# Designing a minibinder for the chaperone SycE

The target is the type III secretion chaperone SycE from Waddlia chondrophila.

Target sequence: MLSITKETLIDFLKKNGFKSEIQKETGQVVSILKIANREFPLFLRPFEGSELLQLLVFIPIPIKSRAKSDLARLLHQINKELDIPGFGMDEDSDTCFYRVMLPTIDNKIDERVLESYLKSLTLICEQIAPTVIAVASEVATFEEILRKAKNAG

Starting binder: ESLFDFFNFEEILESLDPDEQEKLEEMLKELFDNISQEDYDNMSDDDKKEYEELVLFYQYYAYIKMWERI

Modelled complex:
Amino acid sequence: MLSITKETLIDFLKKNGFKSEIQKETGQVVSILKIANREFPLFLRPFEGSELLQLLVFIPIPIKSRAKSDLARLLHQINKELDIPGFGMDEDSDTCFYRVMLPTIDNKIDERVLESYLKSLTLICEQIAPTVIAVASEVATFEEILRKAKNAG
Amino acid sequence: ESLFDFFNFEEILESLDPDEQEKLEEMLKELFDNISQEDYDNMSDDDKKEYEELVLFYQYYAYIKMWERI
Repeated sequence: MLSITKETLIDFLKKNGFKSEIQKETGQVVSILKIANREFPLFLRPFEGSELLQLLVFIPIPIKSRAKSDLARLLHQINKELDIPGFGMDEDSDTCFYRVMLPTIDNKIDERVLESYLKSLTLICEQIAPTVIAVASEVATFEEILRKAKNAG
Repeated sequence: ESLFDFFNFEEILESLDPDEQEKLEEMLKELFDNISQEDYDNMSDDDKKEYEELVLFYQYYAYIKMWERI
């Protein structure tokens, strides 16, 4: 069982091939996922009193102002199909992210579970981020994505 | 260490007061809104790298803002 302290999370990330540091402004553990030639910021935040560990990955594209409605609809559709939801967006900072909350017991988590969820969120982002980016950047509309998905089925 | 370019962001943020940080955020939002995919695709490799570093800085900063609210 791995304690969810900053030091143990950094050591865990290093053992699994991730480089990480502390974000000075928040005191939170931050790393970078390299997916399809893009860099995705990854944050790990323990909620010790609530027995939760947050994994948060930013999709590396700001949301264009005109794309917010389309993106919100897209993320809703994506999340209902995910075994491990989900994607979110913060309209105040115009950012899209993938966020999952993992339960802990006595502020500890099984290392194999954490490794499995890191692998899963990497695969989820690899498969879905291109579509999210296309809509967030106005390369495609939600209706175009929806039509393409119906026609491919 | 240089492998995490966003760690240079600490020095940038430390040099700015809250009003200056808000102005920078607004400038970046406007920049990102005005750059189309075609504009990005036509950038030089050096310009693409700089643009991508600005995106990373923005998201490093975005977490600071989101963390305060959540």

Every structure and outcome here is a model's prediction, not an experimental result.

## S36T and I64V

The binder's loop residue S36 grazes target K64, while I64, in helix 4, rests against target Q23, E25 and T26. What is the binding outcome of S36T with I64V?

A predicted reduction, so the starting design remains the current lead. T36 still only grazes K64, and V64 reaches just E25. Valine, one carbon shorter, may cover this patch less well, though either mutation could be responsible.

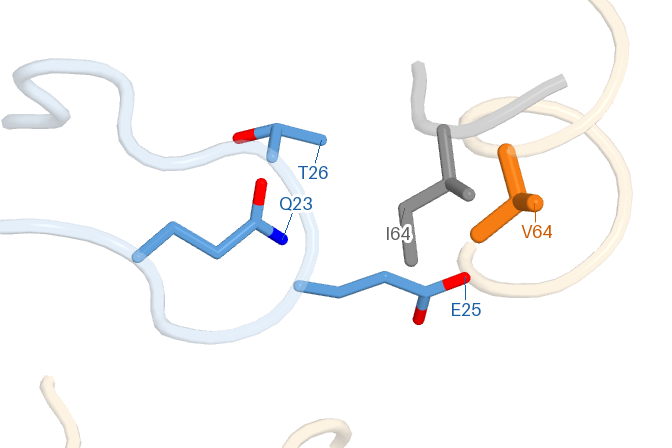
I64V beside target Q23, E25 and T26, with the old side chain gray, the new one orange and target residues blue. Each close-up shows one of several predicted models, with close polar atoms joined by dashes; the text goes by what most predictions agree on, which may be fewer bonds.

## L13Y and E25N

L13, in binder helix 1, lies against target E25, and the binder's own E25, in helix 2, brushes target D92. Does the L13Y/E25N variant weaken or strengthen the association?

It weakens it greatly, in the prediction. Neither new residue keeps a stable target contact, and the binder repositions. Tyrosine's bulk may fit poorly where leucine sat.

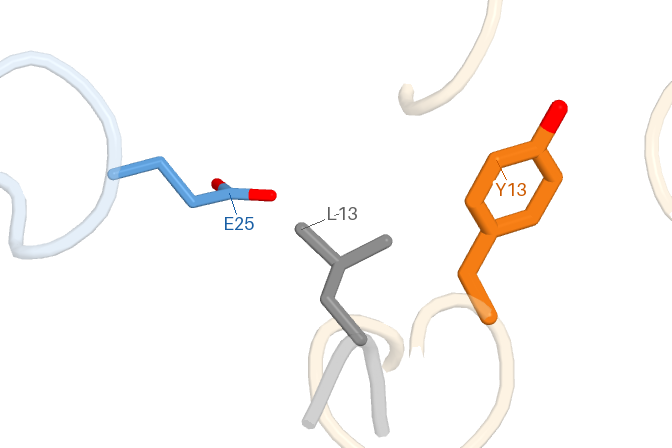
L13Y near target E25.

## Y60H and W67Y

In binder helix 4, Y60 hydrogen-bonds to target Q23 and E25, and W67 leans on target T26 and R45. Does the Y60H/W67Y variant lose affinity?

No, predicted affinity is about preserved, and the lead stands. H60 keeps the backbone bond to Q23 but trades E25 for contact with target P41 and F43. Y67 adds a hydrogen bond to target Q28. Gains and losses may cancel.

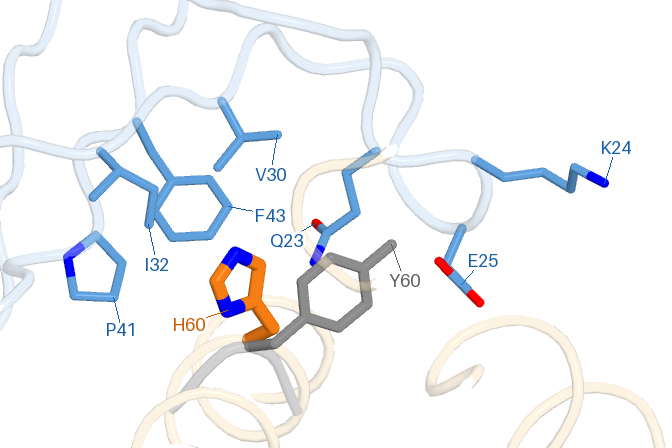
Y60H among target Q23, E25, P41 and F43.

## I64Q and W67L

Binder I64 and W67 together cover target Q23, E25, T26 and R45. I'm curious: do I64Q and W67L leave the target bound more firmly than the current lead does?

No, less firmly, the model predicts. Q64 only skims Q23 and E25, L67 touches T26 and target F43 but loses R45, and the binder shifts. Thinner coverage of this surface is a plausible cause.

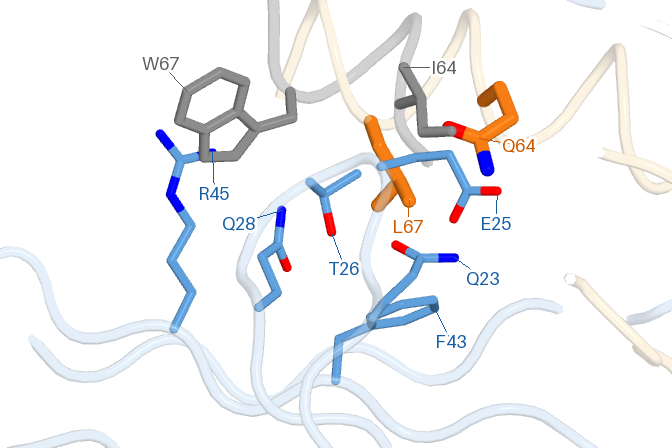
W67L and I64Q near target Q23, E25, T26, F43 and R45.

## F4V and D33E

F4, in the binder's N-terminal loop, touches target I32, and D33, in helix 2, hydrogen-bonds to target K64 and S65. Is F4V with D33E a gain-of-affinity pair?

No, it sharply reduces predicted affinity. E33 keeps aspartate's bonds, whereas V4 has no lasting contact. Suspicion falls on the loss of the large hydrophobic ring.

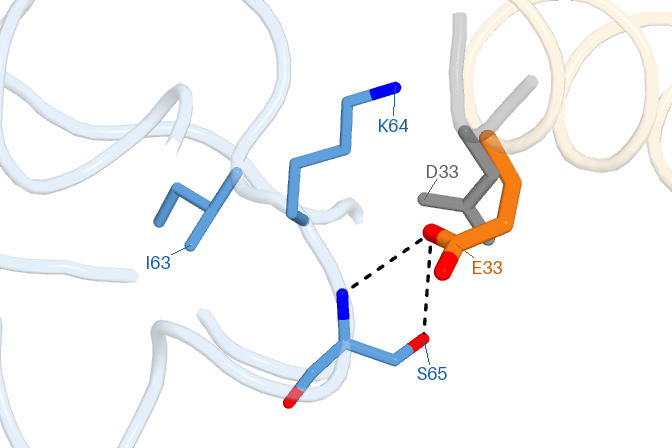
D33E beside target I63, K64 and S65.

## F4T and W67R

Binder F4 meets target I32, and binder W67 meets target T26 and R45. I'd welcome your opinion: do F4T and W67R push affinity up or down?

Down, by the prediction. T4 lets go of the target. R67 keeps both neighbors and adds a backbone bond to R45, but brings two positive charges together. Repulsion and the missing ring could each contribute.

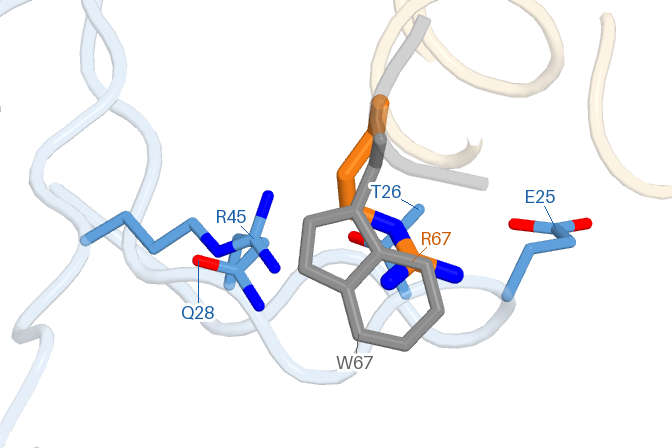
W67R near target T26 and R45.

## I35V and W67Y

The backbone of binder loop residue I35 bonds to target K64, while binder W67 rests on target T26 and R45. What is the binding outcome of I35V with W67Y?

A predicted improvement, and this variant becomes the current lead. V35 keeps the backbone bond. Y67 retains both neighbors, hydrogen-bonds to target Q28 and adds a backbone bond to R45. A ring with a hydroxyl seems to suit this polar patch, although W67Y brought no net gain alongside Y60H, so I35V may matter too.

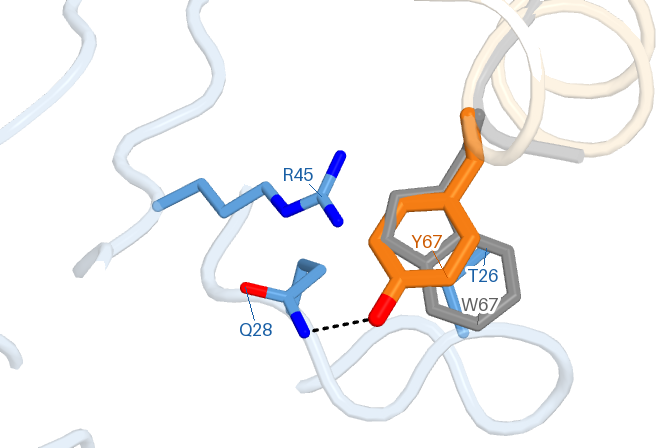
W67Y beside target T26, Q28 and R45.

## D33E and I70Q

Binder D33 bonds to target K64 and S65. The binder's last residue, I70, sits loosely by target R45, F47, Q54, L56 and R99. Does the D33E/I70Q variant weaken or strengthen the association?

It is predicted to strengthen it greatly, and both mutations join the current lead. E33 preserves the existing bonds, and Q70 hydrogen-bonds to R45, where an amide probably serves better than a loose hydrocarbon. Binder residues 2 to 4 also now bond to target E39, as binder L3 leaves target K19 to E21. Neither mutation can take sole credit.

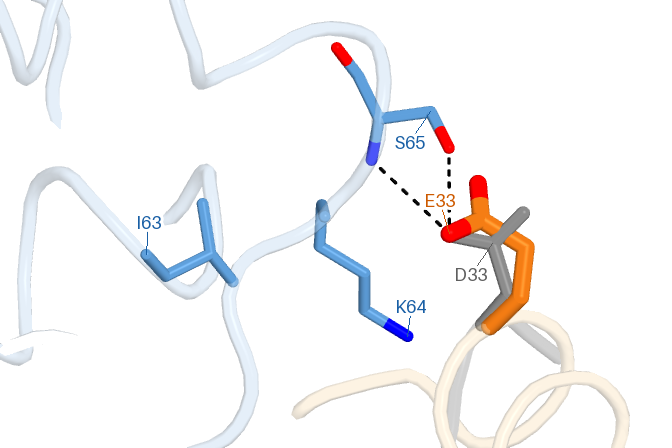
D33E with target I63, K64 and S65.

## F32L and Y67W

F32, in binder helix 2, lies on target P62 and bonds to target K64 through its backbone. Binder Y67 touches target T26, Q28 and R45. Does the F32L/Y67W variant lose affinity?

Yes, predicted affinity is lost. L32 keeps phenylalanine's contacts, but W67 holds only T26, and N-terminal bonds to target E39 disappear. This fits a preference for tyrosine at 67 without proving it.

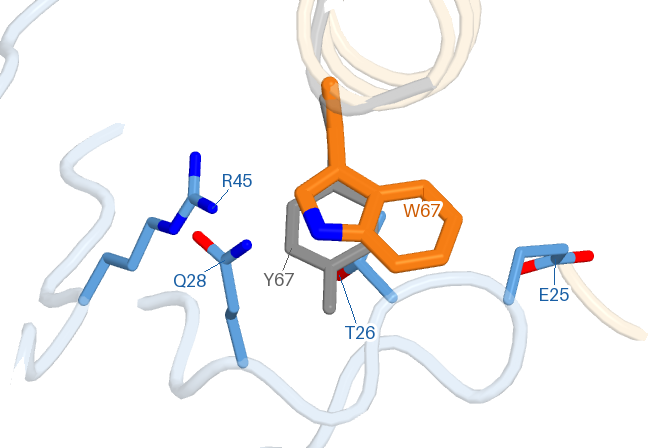
Y67W near target T26, Q28 and R45.

## F6P and V55F

F6, in binder helix 1, spreads across target K19, S20, E21, V30 and I32. V55, in helix 4, nestles against target P60 and P62. Would F6P and V55F leave the target bound more firmly than the current lead does?

No, far less firmly in the prediction, which cannot place the binder reliably. With no contacts to read, the cause is conjecture: proline may disrupt the helix, and phenylalanine may crowd the target's prolines.

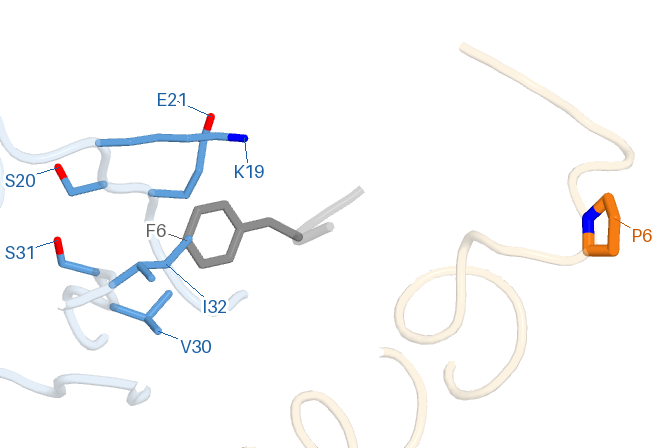
F6P, with the variant overlaid on the earlier design's pose, near target K19, S20, E21, V30 and I32.

## V55F and A62Q

In binder helix 4, V55 contacts target P60 and P62, while A62 lightly touches target S93 and T95. Is V55F with A62Q a gain-of-affinity pair?

No, computed affinity falls steeply. F55 adds target I61 and Q62 presses on S93, but the binder's backbone bonds to target E39 vanish. Larger side chains may wedge the surfaces apart. Both V55F variants fare badly, which suggests little spare room at 55.

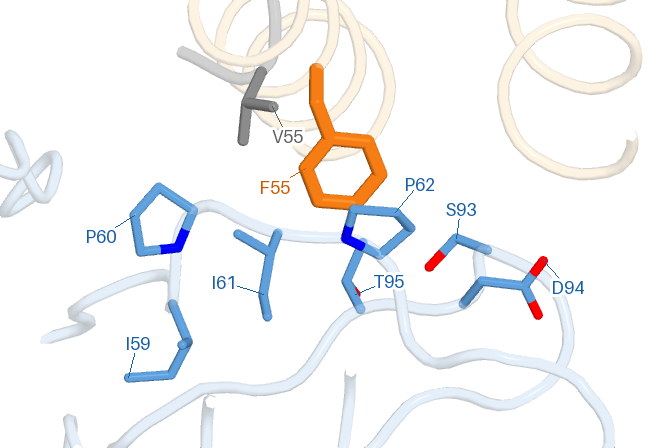
V55F beside target P60, I61 and P62.

## F4P and L56V

Binder F4 now covers target V30, I32 and P41, with a backbone bond to target E39. Binder L56, in helix 4, rests on E39 and P41. In your opinion, do F4P and L56V push affinity up or down?

Far down, the model predicts. P4 loses hold of the target, and V56 scarcely reaches it. Proline has neither an aromatic ring nor a backbone NH, and valine is shorter than leucine, so both probably leave this patch less covered.

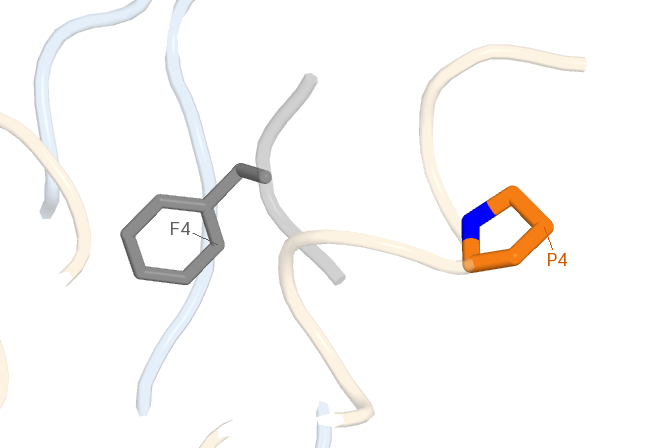
F4P, with the old binder overlaid on the new pose and no target residue close enough to draw.

## K29R and Y63N

K29, in binder helix 2, bonds to the backbone of target D92 and touches target S93. Y63, in helix 4, contacts target T26, Q28, F43 and F58. What is the binding outcome of K29R with Y63N?

No meaningful predicted shift, so the lead is unchanged. R29 adds a backbone bond with S93 and a salt bridge to target D94. N63 loses T26 but still touches both phenylalanines and hydrogen-bonds to Q28. These polar gains may offset the lost ring.

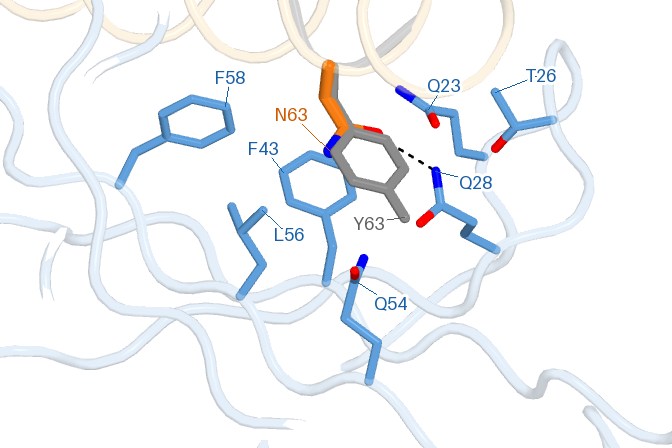
Y63N among target T26, Q28, F43 and F58.

## I64L and R69E

In binder helix 4, I64 touches target Q23, E25 and T26, and R69 forms salt bridges with target D90 and D92. Does the I64L/R69E variant weaken or strengthen the association?

It weakens the modelled association severely. L64 gives up Q23, and E69 makes no lasting contact. The likelier cause is the charge reversal, which replaces attraction to the aspartates with repulsion.

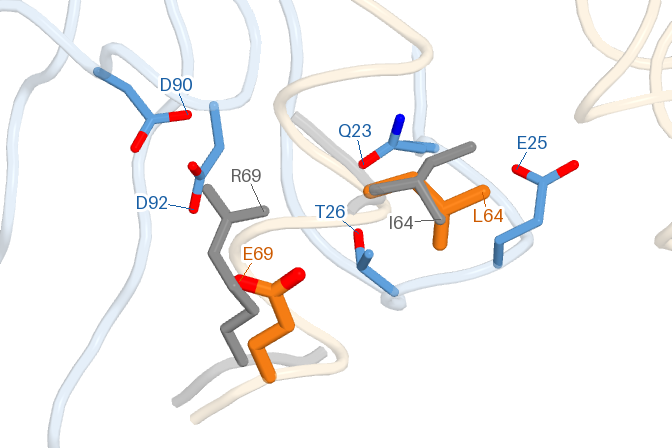
I64L and R69E with target Q23, E25, T26, D90 and D92.

## L13Y and V35M

Binder L13 now just brushes target E25, and binder V35 bonds through its backbone to target K64. Does the L13Y/V35M variant lose affinity?

Yes, predicted affinity drops. Both new residues keep the old contacts, while binder F6 loses target K19 and binder Y58 loses target T95. The contacts offer no clear explanation.

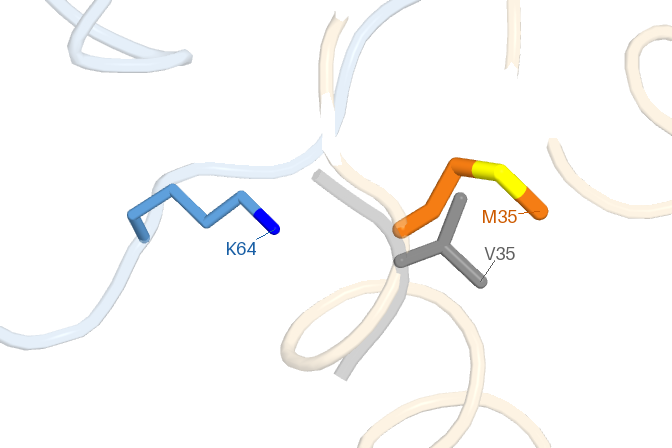
V35M beside target K64.

## F6I and I64H

Binder F6 spans target K19 to E21, V30 and I32, while binder I64 meets target Q23, E25 and T26. Do F6I and I64H leave the target bound more firmly than the current lead does?

No, about as firmly, by the prediction, and the lead stays. H64 keeps E25 and T26. I6 disengages and N-terminal bonds to target E39 are lost, but binder L3 moves onto K19 and E21, perhaps compensating. Losing Q23 contact at position 64 is evidently not always costly.

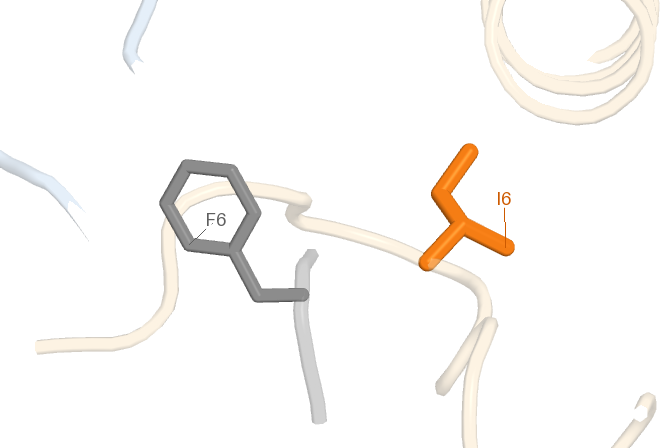
F6I, with the old binder overlaid on the new pose and no target residue near enough to show.

## E10A and F32Y

E10, in binder helix 1, lies along target K24 and bonds to its backbone. Binder F32 contacts target P62 and K64. Is E10A with F32Y a gain-of-affinity pair?

No, it greatly reduces predicted affinity. A10 touches target E25 instead of K24. Y32 adds a bond to the backbone of P62, but the binder moves, bringing its E33 near the like-charged target D94. The lost K24 anchor or the added hydroxyl could be responsible.

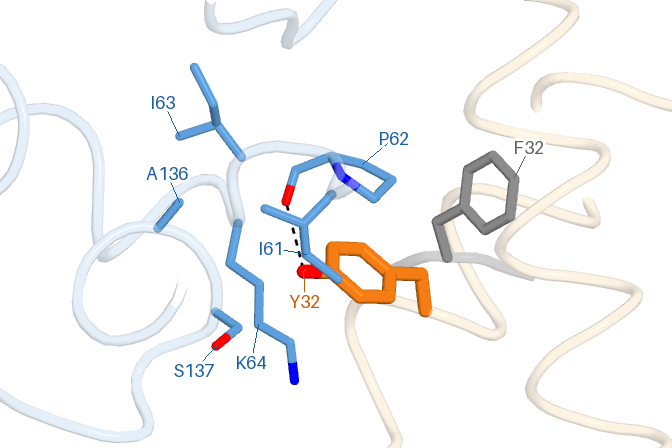
F32Y near target P62, I63 and K64.

## The resulting design

The best design carries D33E, I35V, W67Y and I70Q. It is predicted to bind far better than the start, with a confidently modelled interface.

Final binder: ESLFDFFNFEEILESLDPDEQEKLEEMLKELFENVSQEDYDNMSDDDKKEYEELVLFYQYYAYIKMYERQ

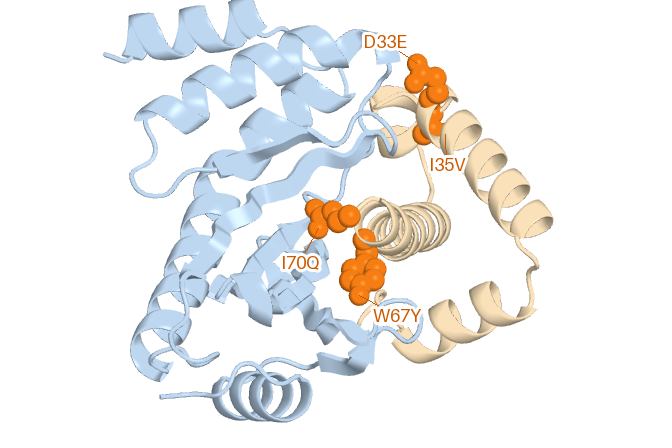
The final complex, with the target pale blue, the binder pale orange and side chains that differ from the start as orange spheres.

## What SycE wants from a binder

Because mutations came in pairs, these preferences are inferences. Binder helix 4 carries much of the interface. The predictions favor a compact V55 against target P60 and P62, leucine at 56 beside target P41, and a positive R69 facing target D90 and D92. They favor Y67 and Q70, which offer hydrogen bonds around target Q28 and R45. Binder Q59, Y63 and M66 cover target F58, though only 63 was varied.

Elsewhere, the favored design keeps an aromatic F4 on target V30, I32 and P41, E10 by target K24, and F32, E33 and V35 along target P62 to S65. Histidine at 60 or 64, asparagine at 63, arginine at 29 and isoleucine at 6 appear tolerated in the pairs tried.

The predictions disfavor small residues at 4, proline at 4 or 6, tyrosine at 13, bulk at 55, and like charges facing target R45 or the target's aspartates.